# Shaping a minibinder to a Lactococcus DUF658 family protein

The starting design is a helical minibinder of 91 residues, and its target is a DUF658 family protein from Lactococcus.

Target: MVVKVFDAYIEGEKKTTGTIDEIADYFDISRQSISLWIKNGKDPKKANPKYKHAILNKEKTKELMEQKKKRRAQTSSFCL

Starting design: MSEKEEKRLIRRFFKLLKKLKKSNPRAFRLIRSDARDFYKGKISLSDAGDDVEIYLDIEEDDPTAVALAKIVKKLRGSESALASLFRMIAA

The binder lays helices 2 and 3 against a helical, lysine-rich stretch of the target. Binder Asp34, Asp37 and Asp51 form salt bridges in the region of target Lys68, Lys69 and Arg72, while binder Ile54 and Tyr55 cover target Met65. Farther along, binder Ile58 rests among target Leu56, Lys58, Thr61 and Lys62, flanked by the acidic Asp57 and Glu59.

All structures and outcomes here come from computational prediction and assessment of the modelled interface, with nothing measured. Each candidate carries replacements in the binder and is compared with the parent, the best design up to that point.

## Helix 2 and the end of helix 3

Consider Ser33Asp + Asp37Thr. In the parent, Ser33 hydrogen-bonds to target Lys69 and Asp37 forms a salt bridge with it. Predicted affinity is lowered, and the candidate has no reliable pose. An acid at 33 apparently cannot stand in for the one removed at 37.

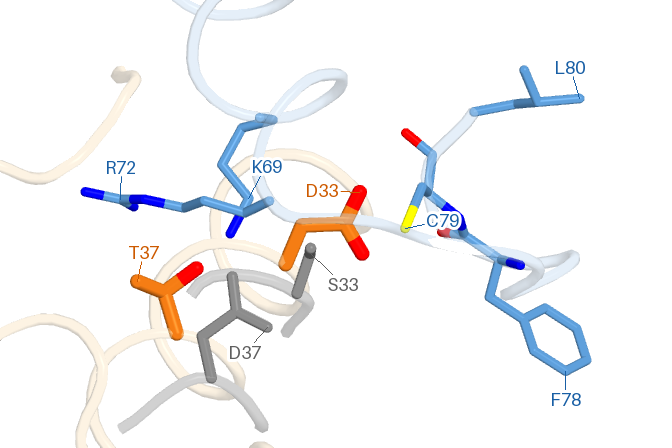
Ser33Asp + Asp37Thr is overlaid on the parent's pose near target Lys69 and Arg72, with old side chains gray, new ones orange and target residues blue. Only one of the repeated predictions is pictured each time, with dashes for its possible hydrogen bonds; the discussion ignores those that don't recur across predictions.

Ile58Lys + Glu59Ile changes the isoleucine lying against target Leu56, Lys58, Thr61 and Lys62, and the glutamate paired with those lysines. According to the prediction, this candidate binds worse than the parent. Its placement is uncertain, plausibly because it adds positive charge and removes negative charge beside a basic surface.

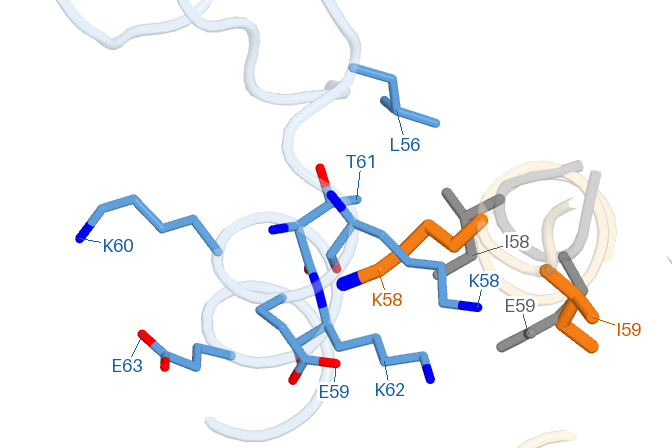
Ile58Lys + Glu59Ile is overlaid on the parent's pose beside target Leu56, Lys58, Thr61 and Lys62.

Asp57Glu + Ile58Gln lengthens the acid paired with target Lys4 and alters the same isoleucine. The candidate shows poorer predicted binding and no dependable docking. Polar glutamine may suit the nonpolar parts of the target's side chains less well, though the longer acid could also contribute.

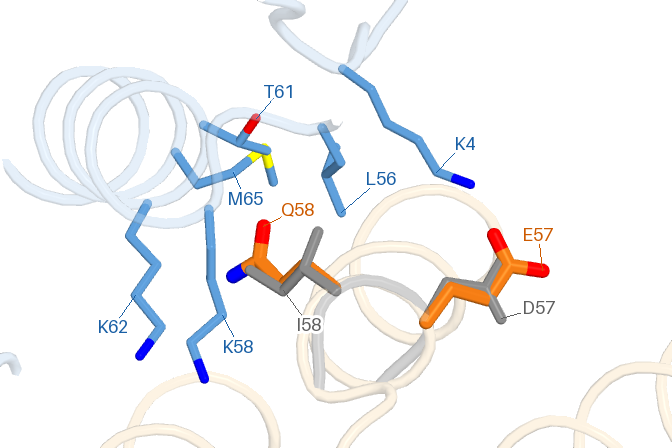
Asp57Glu + Ile58Gln is overlaid on the parent's pose near target Lys4, Leu56 and Lys62.

## The patch around target Met65

Binder Ile43, in a loop, leans on target Arg72, and Tyr55 covers target Met65. Should Ile43Tyr + Tyr55Met be adopted, the target is expected to be held more weakly. No convincing pose emerges. Losing the broad ring over Met65 is one possible cause, and crowding at Arg72 another.

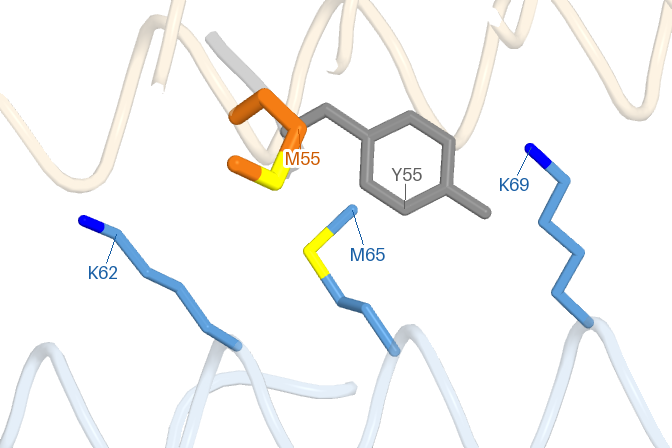
Tyr55Met is shown with target Lys62, Met65 and Lys69.

Consider Asp37Gln + Ile54Trp + Ile58Trp. Asp37 pairs with target Lys69, Ile54 touches target Val2 and Met65, and Ile58 lies by target Thr61 and its neighbors. Modelled affinity falls relative to the parent, and the pose is unresolved. The tryptophans may be too bulky, and glutamine cannot keep the salt bridge.

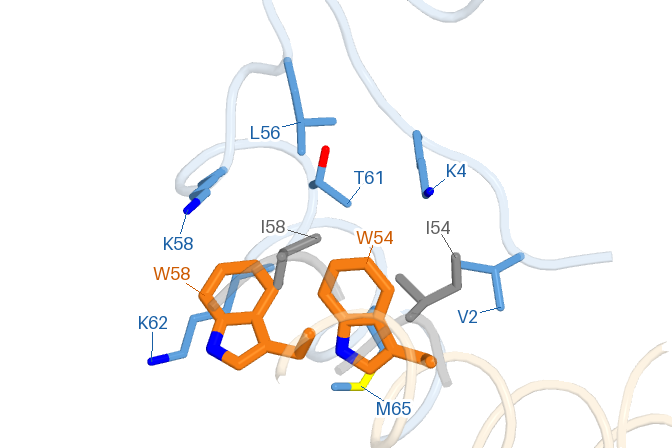
Ile54Trp and Ile58Trp are shown with target Val2, Leu56, Thr61 and Met65.

Tyr55Trp + Ile58Leu changes the ring over target Met65 and the isoleucine against target Leu56, Lys58, Thr61 and Lys62. The prediction has this candidate binding better, and it becomes the parent. Trp55 keeps Met65 and reaches target Lys69, while Leu58 keeps the old partners except Leu56. Target Lys58 trades binder Glu59 for Glu60 and Asp61. A broader ring and a differently branched aliphatic side chain probably fit better, but their shares cannot be separated.

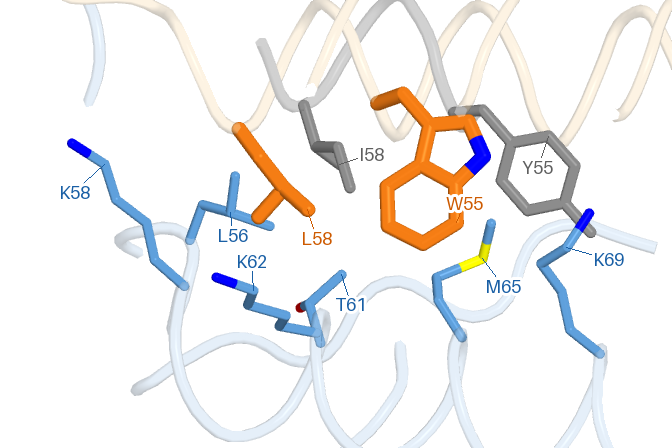
Tyr55Trp + Ile58Leu is shown with target Lys58, Thr61, Lys62, Met65 and Lys69.

## Around target Arg72 and Ser76

In Leu30Asp + Asp47Glu, the old leucine has no lasting target contact, and the old aspartate only grazes target Met1 and Arg72. The candidate shows better predicted binding and is carried forward. Glu47 forms a salt bridge with Arg72, presumably through its longer reach. Binder Asp34 and Asp37 settle against target Lys69 and Arg72 respectively, while Trp55 leaves Lys69. Asp30 finds no steady partner, though its charge may suit the basic target.

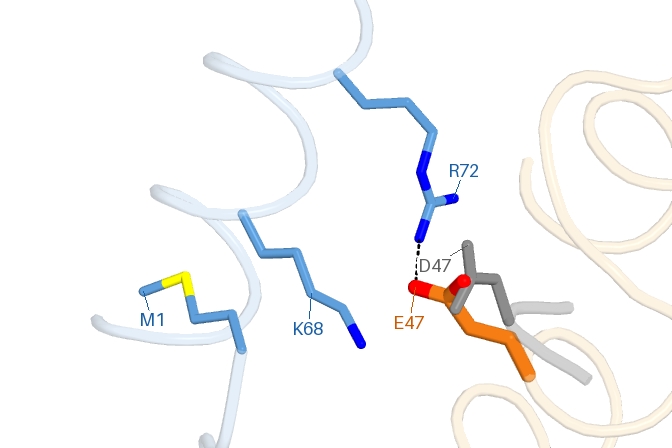
Asp47Glu is shown with target Met1, Lys68 and Arg72.

Binder Asp37 now pairs with target Lys69 and Arg72, and Glu47 with Arg72. With Asp37Glu + Glu47Tyr, the target is expected to be held far more weakly. The model cannot place the binder with confidence. Tyrosine removes a charge partner for Arg72, and the longer acid at 37 may be misaligned.

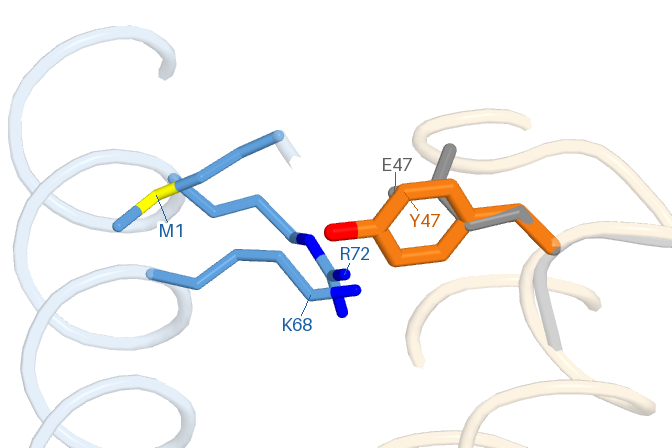
Glu47Tyr is overlaid on the parent's pose near target Met1, Lys68 and Arg72.

Consider Lys42Leu + Leu68Met + Met88Arg. Binder Lys42 rests on target Ser76 from a loop, while the others, in helices 4 and 5, make no regular target contact. Predicted affinity is neither appreciably raised nor lowered, and the parent stays. Leu42 still touches Ser76 and the others remain uninvolved, suggesting that this contact needs no positive charge.

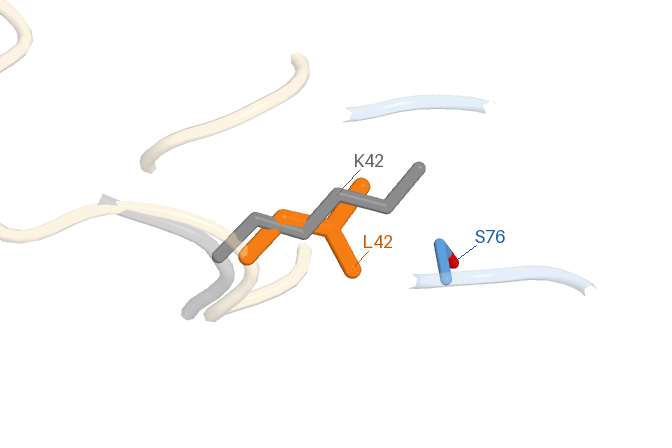
The binder's Lys42Leu is shown with target Ser76.

Asp37Gly + Ile54Val shortens the acid engaging target Lys69 and Arg72 and the isoleucine now against target Lys4 and Met65. According to the prediction, it binds worse than the parent. Val54 keeps its partners, but Gly37 has none, and binder Ser33 and Asp34 also release Lys69. Binder Asp30 picks up Lys69 but nears the like-charged target Glu66, and binder Asp50 hydrogen-bonds to the target's Met1 backbone. These gains seem not to offset the disrupted network.

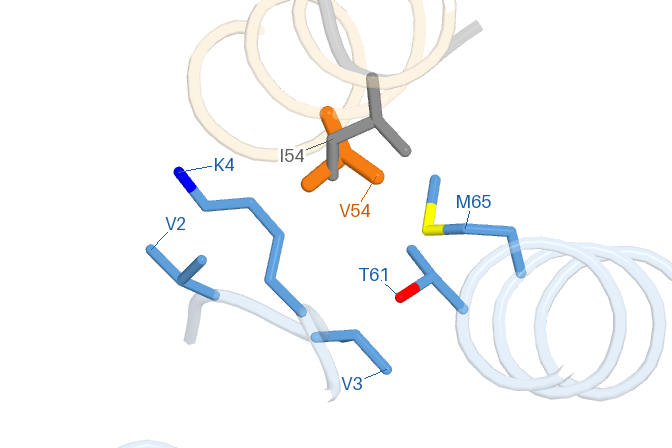
Ile54Val is shown with target Val3, Lys4, Thr61 and Met65.

## The acidic face and its flanking loops

Asp51Glu + Leu58Arg + Glu60Trp alters the aspartate that touches target Met65 and pairs with Lys68 and Arg72, the leucine against target Lys58, Thr61 and Lys62, and the glutamate paired with target Lys58. The candidate shows much poorer predicted binding and no trustworthy pose. Arginine among lysines is a likely burden, as with lysine at this position, though the other replacements may add to it.

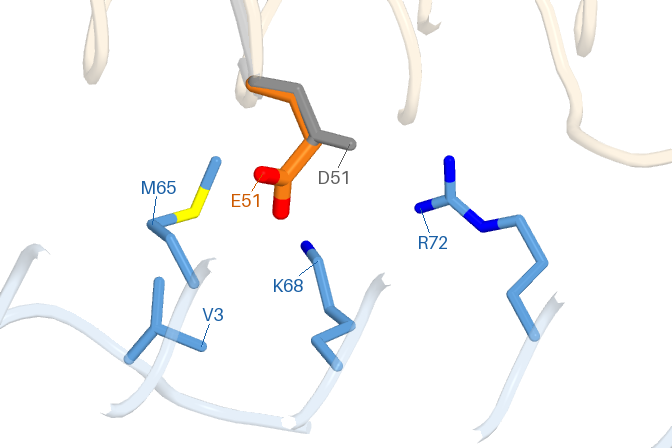
Asp51Glu is overlaid on the parent's pose near target Met65, Lys68 and Arg72.

Binder Asp34 pairs with target Lys69 and Arg72, Glu47 with Arg72, and Leu58 sits against target Lys58, Thr61 and Lys62. Should Asp34Ser + Glu47Tyr + Leu58Met be adopted, the predicted hold on the target is far weaker. Docking is again uncertain. Stripping acids from around Arg72 is the likeliest cause, so little can be concluded about methionine.

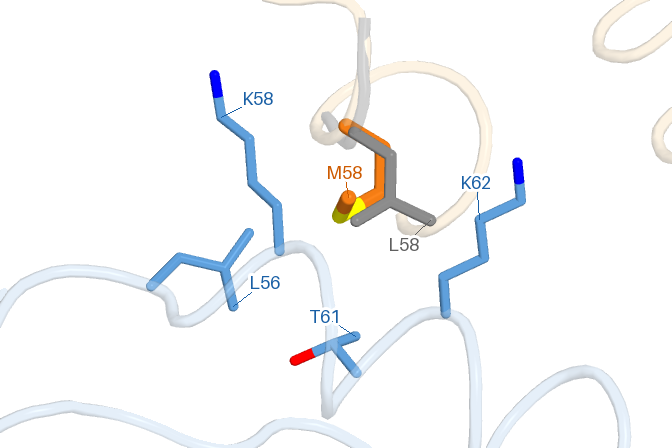
Leu58Met is overlaid on the parent's pose beside target Leu56, Lys58, Thr61 and Lys62.

Consider Asp37Asn + Lys42Asp + Leu58Val, which changes the binder's contacts with target Lys69 and Arg72, with Ser76, and with the Thr61 patch, respectively. Computed affinity is greatly lowered, with no settled pose. Asparagine keeps roughly the shape of aspartate without its charge, and valine may fall short of the patch. The part played by Asp42 is unknown.

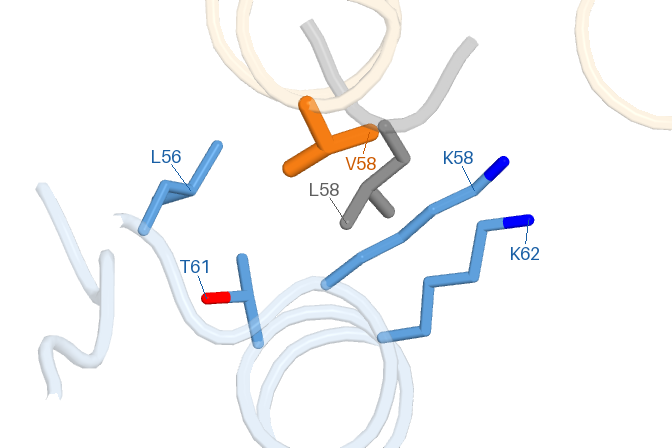
Leu58Val is shown with target Leu56, Lys58, Thr61 and Lys62.

Ser33Tyr + Lys42Tyr replaces the serine hydrogen-bonded to target Lys69 and the lysine on target Ser76. The prediction has it binding far worse than the parent. Each tyrosine merely brushes the old partner. Binder Asp37 loses its salt bridge to Lys69 and its packing against Arg72, and Asp34 no longer lies against Lys69. A ring at 33 may push that lysine away from the acids.

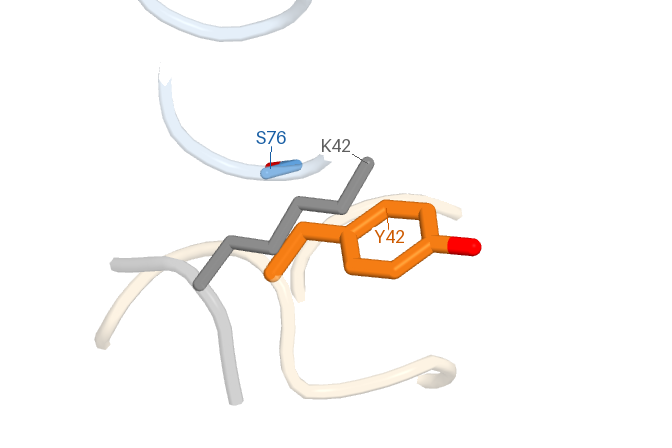
The binder's Lys42Tyr is shown with target Ser76.

In Lys40Ser + Glu60Asn + Ser84Thr, only the old glutamate has a steady target partner, lying against Lys58 and forming a salt bridge with it. The candidate shows better predicted binding and becomes the parent. Asn60 hydrogen-bonds to target Lys58, while Ser40 and Thr84 make no lasting contact. These contacts do not explain the gain, although removing Lys40 may ease repulsion from the basic target.

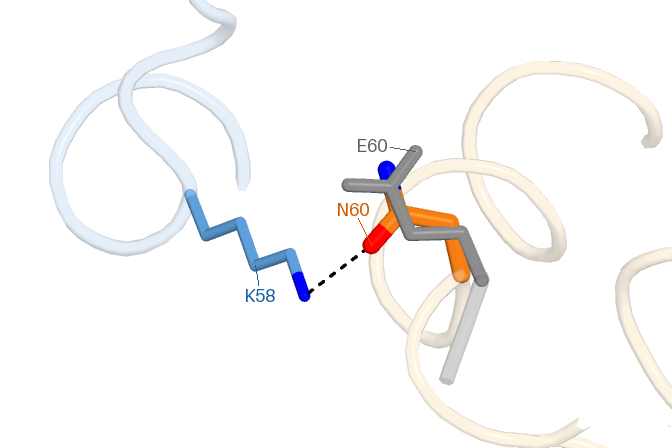
Glu60Asn is shown with target Lys58.

## Along helices 3 and 4

Binder Ile54 lies against target Lys4 and Met65, whereas Ile10 and Asp50 have no consistent target partner. With Ile10Val + Asp50Ser + Ile54Ala, the target is expected to be held more weakly. Ala54 keeps the same neighbors, and Val10 and Ser50 gain none. Binder Glu53 and Asp57 pair with target Lys4 and Glu47 meets target Lys68, but Asp34 loses its packing on Lys69. Thinner cover of Met65 and the loss of an acid may outweigh the gains.

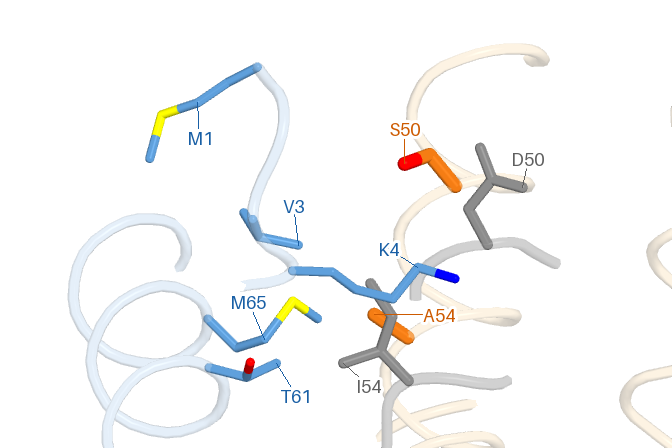
Asp50Ser and Ile54Ala are shown with target Met1, Lys4 and Met65.

Consider Ile54Val + Trp55Arg + Asp61Gln. Ile54 touches target Lys4 and Met65, Trp55 covers Met65, and Asp61 only skims target Lys58. Relative to the parent, predicted affinity is lowered. Val54 and Arg55 keep those partners, Gln61 hydrogen-bonds to Lys58, and binder Asp57 pairs with Lys4. However, Arg55 brings positive charge close to target Lys69, which binder Asp34 no longer rests against. That repulsion and the reduced nonpolar surface plausibly account for the loss.

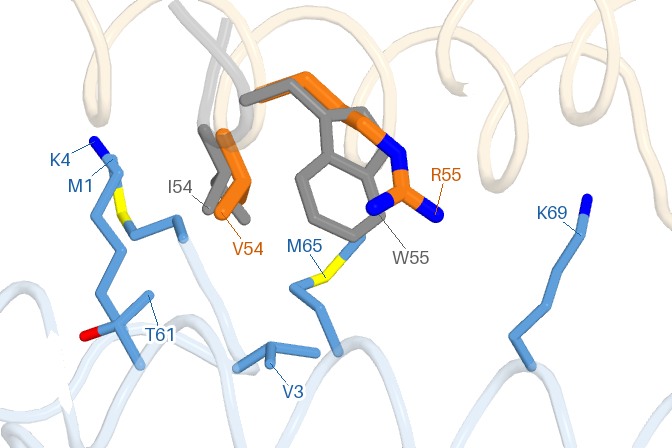
Ile54Val and Trp55Arg are shown with target Lys4, Met65 and Lys69.

Val72Ile + Gly77Pro changes helix 4 residues that have no steady target contact. According to the prediction, this candidate binds about as well as the parent, which is retained. Neither new residue engages the target. Binder Lys73 is no longer close to the like-charged target Lys42, with no evident benefit.

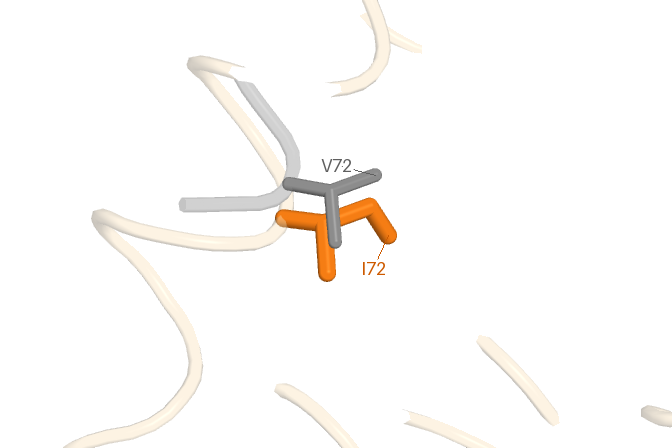
Val72Ile is shown with no target residue near enough to be drawn.

## What this target wants from a binder

The best design overall carries Leu30Asp + Lys40Ser + Asp47Glu + Tyr55Trp + Ile58Leu + Glu60Asn + Ser84Thr. It is predicted to bind far better than the starting design, with a confidently modelled interface.

Final design: MSEKEEKRLIRRFFKLLKKLKKSNPRAFRDIRSDARDFYSGKISLSEAGDDVEIWLDLENDDPTAVALAKIVKKLRGSESALATLFRMIAA

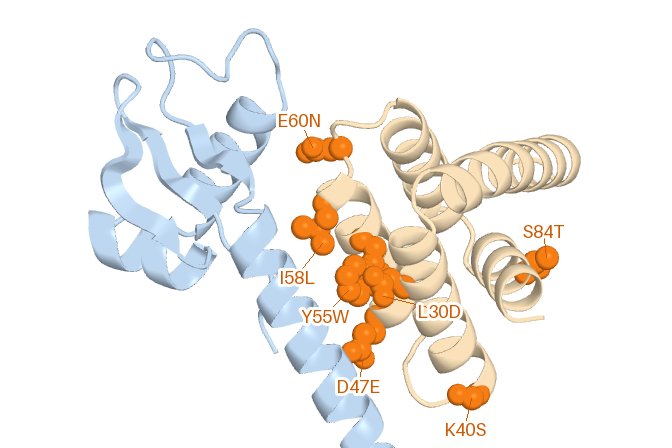
The final complex is shown with the target pale blue, the binder pale orange and the side chains that differ from the start as orange spheres.

The predictions favor an acidic cluster facing target Lys68, Lys69 and Arg72, made of binder Asp34, Asp37, Glu47 and Asp51, with the small Ser33 hydrogen-bonding to Lys69 and Ile43 against Arg72. Beside it they favor closely fitted nonpolar side chains: Ile54 and the broad Trp55 over target Met65, and Leu58 against target Lys58, Thr61 and Lys62. At the edge, neutral Asn60 suffices as a partner for target Lys58.

They disfavor removing the cluster's acids, putting positive charge at binder positions 55 or 58, placing a bulky ring at 33, and either shrinking or greatly enlarging 54 or 58. Every candidate that changes Asp37 is predicted to bind worse, even with glutamate or asparagine there. Since replacements always come in groups, these preferences are inferences, firmest where a pattern recurs.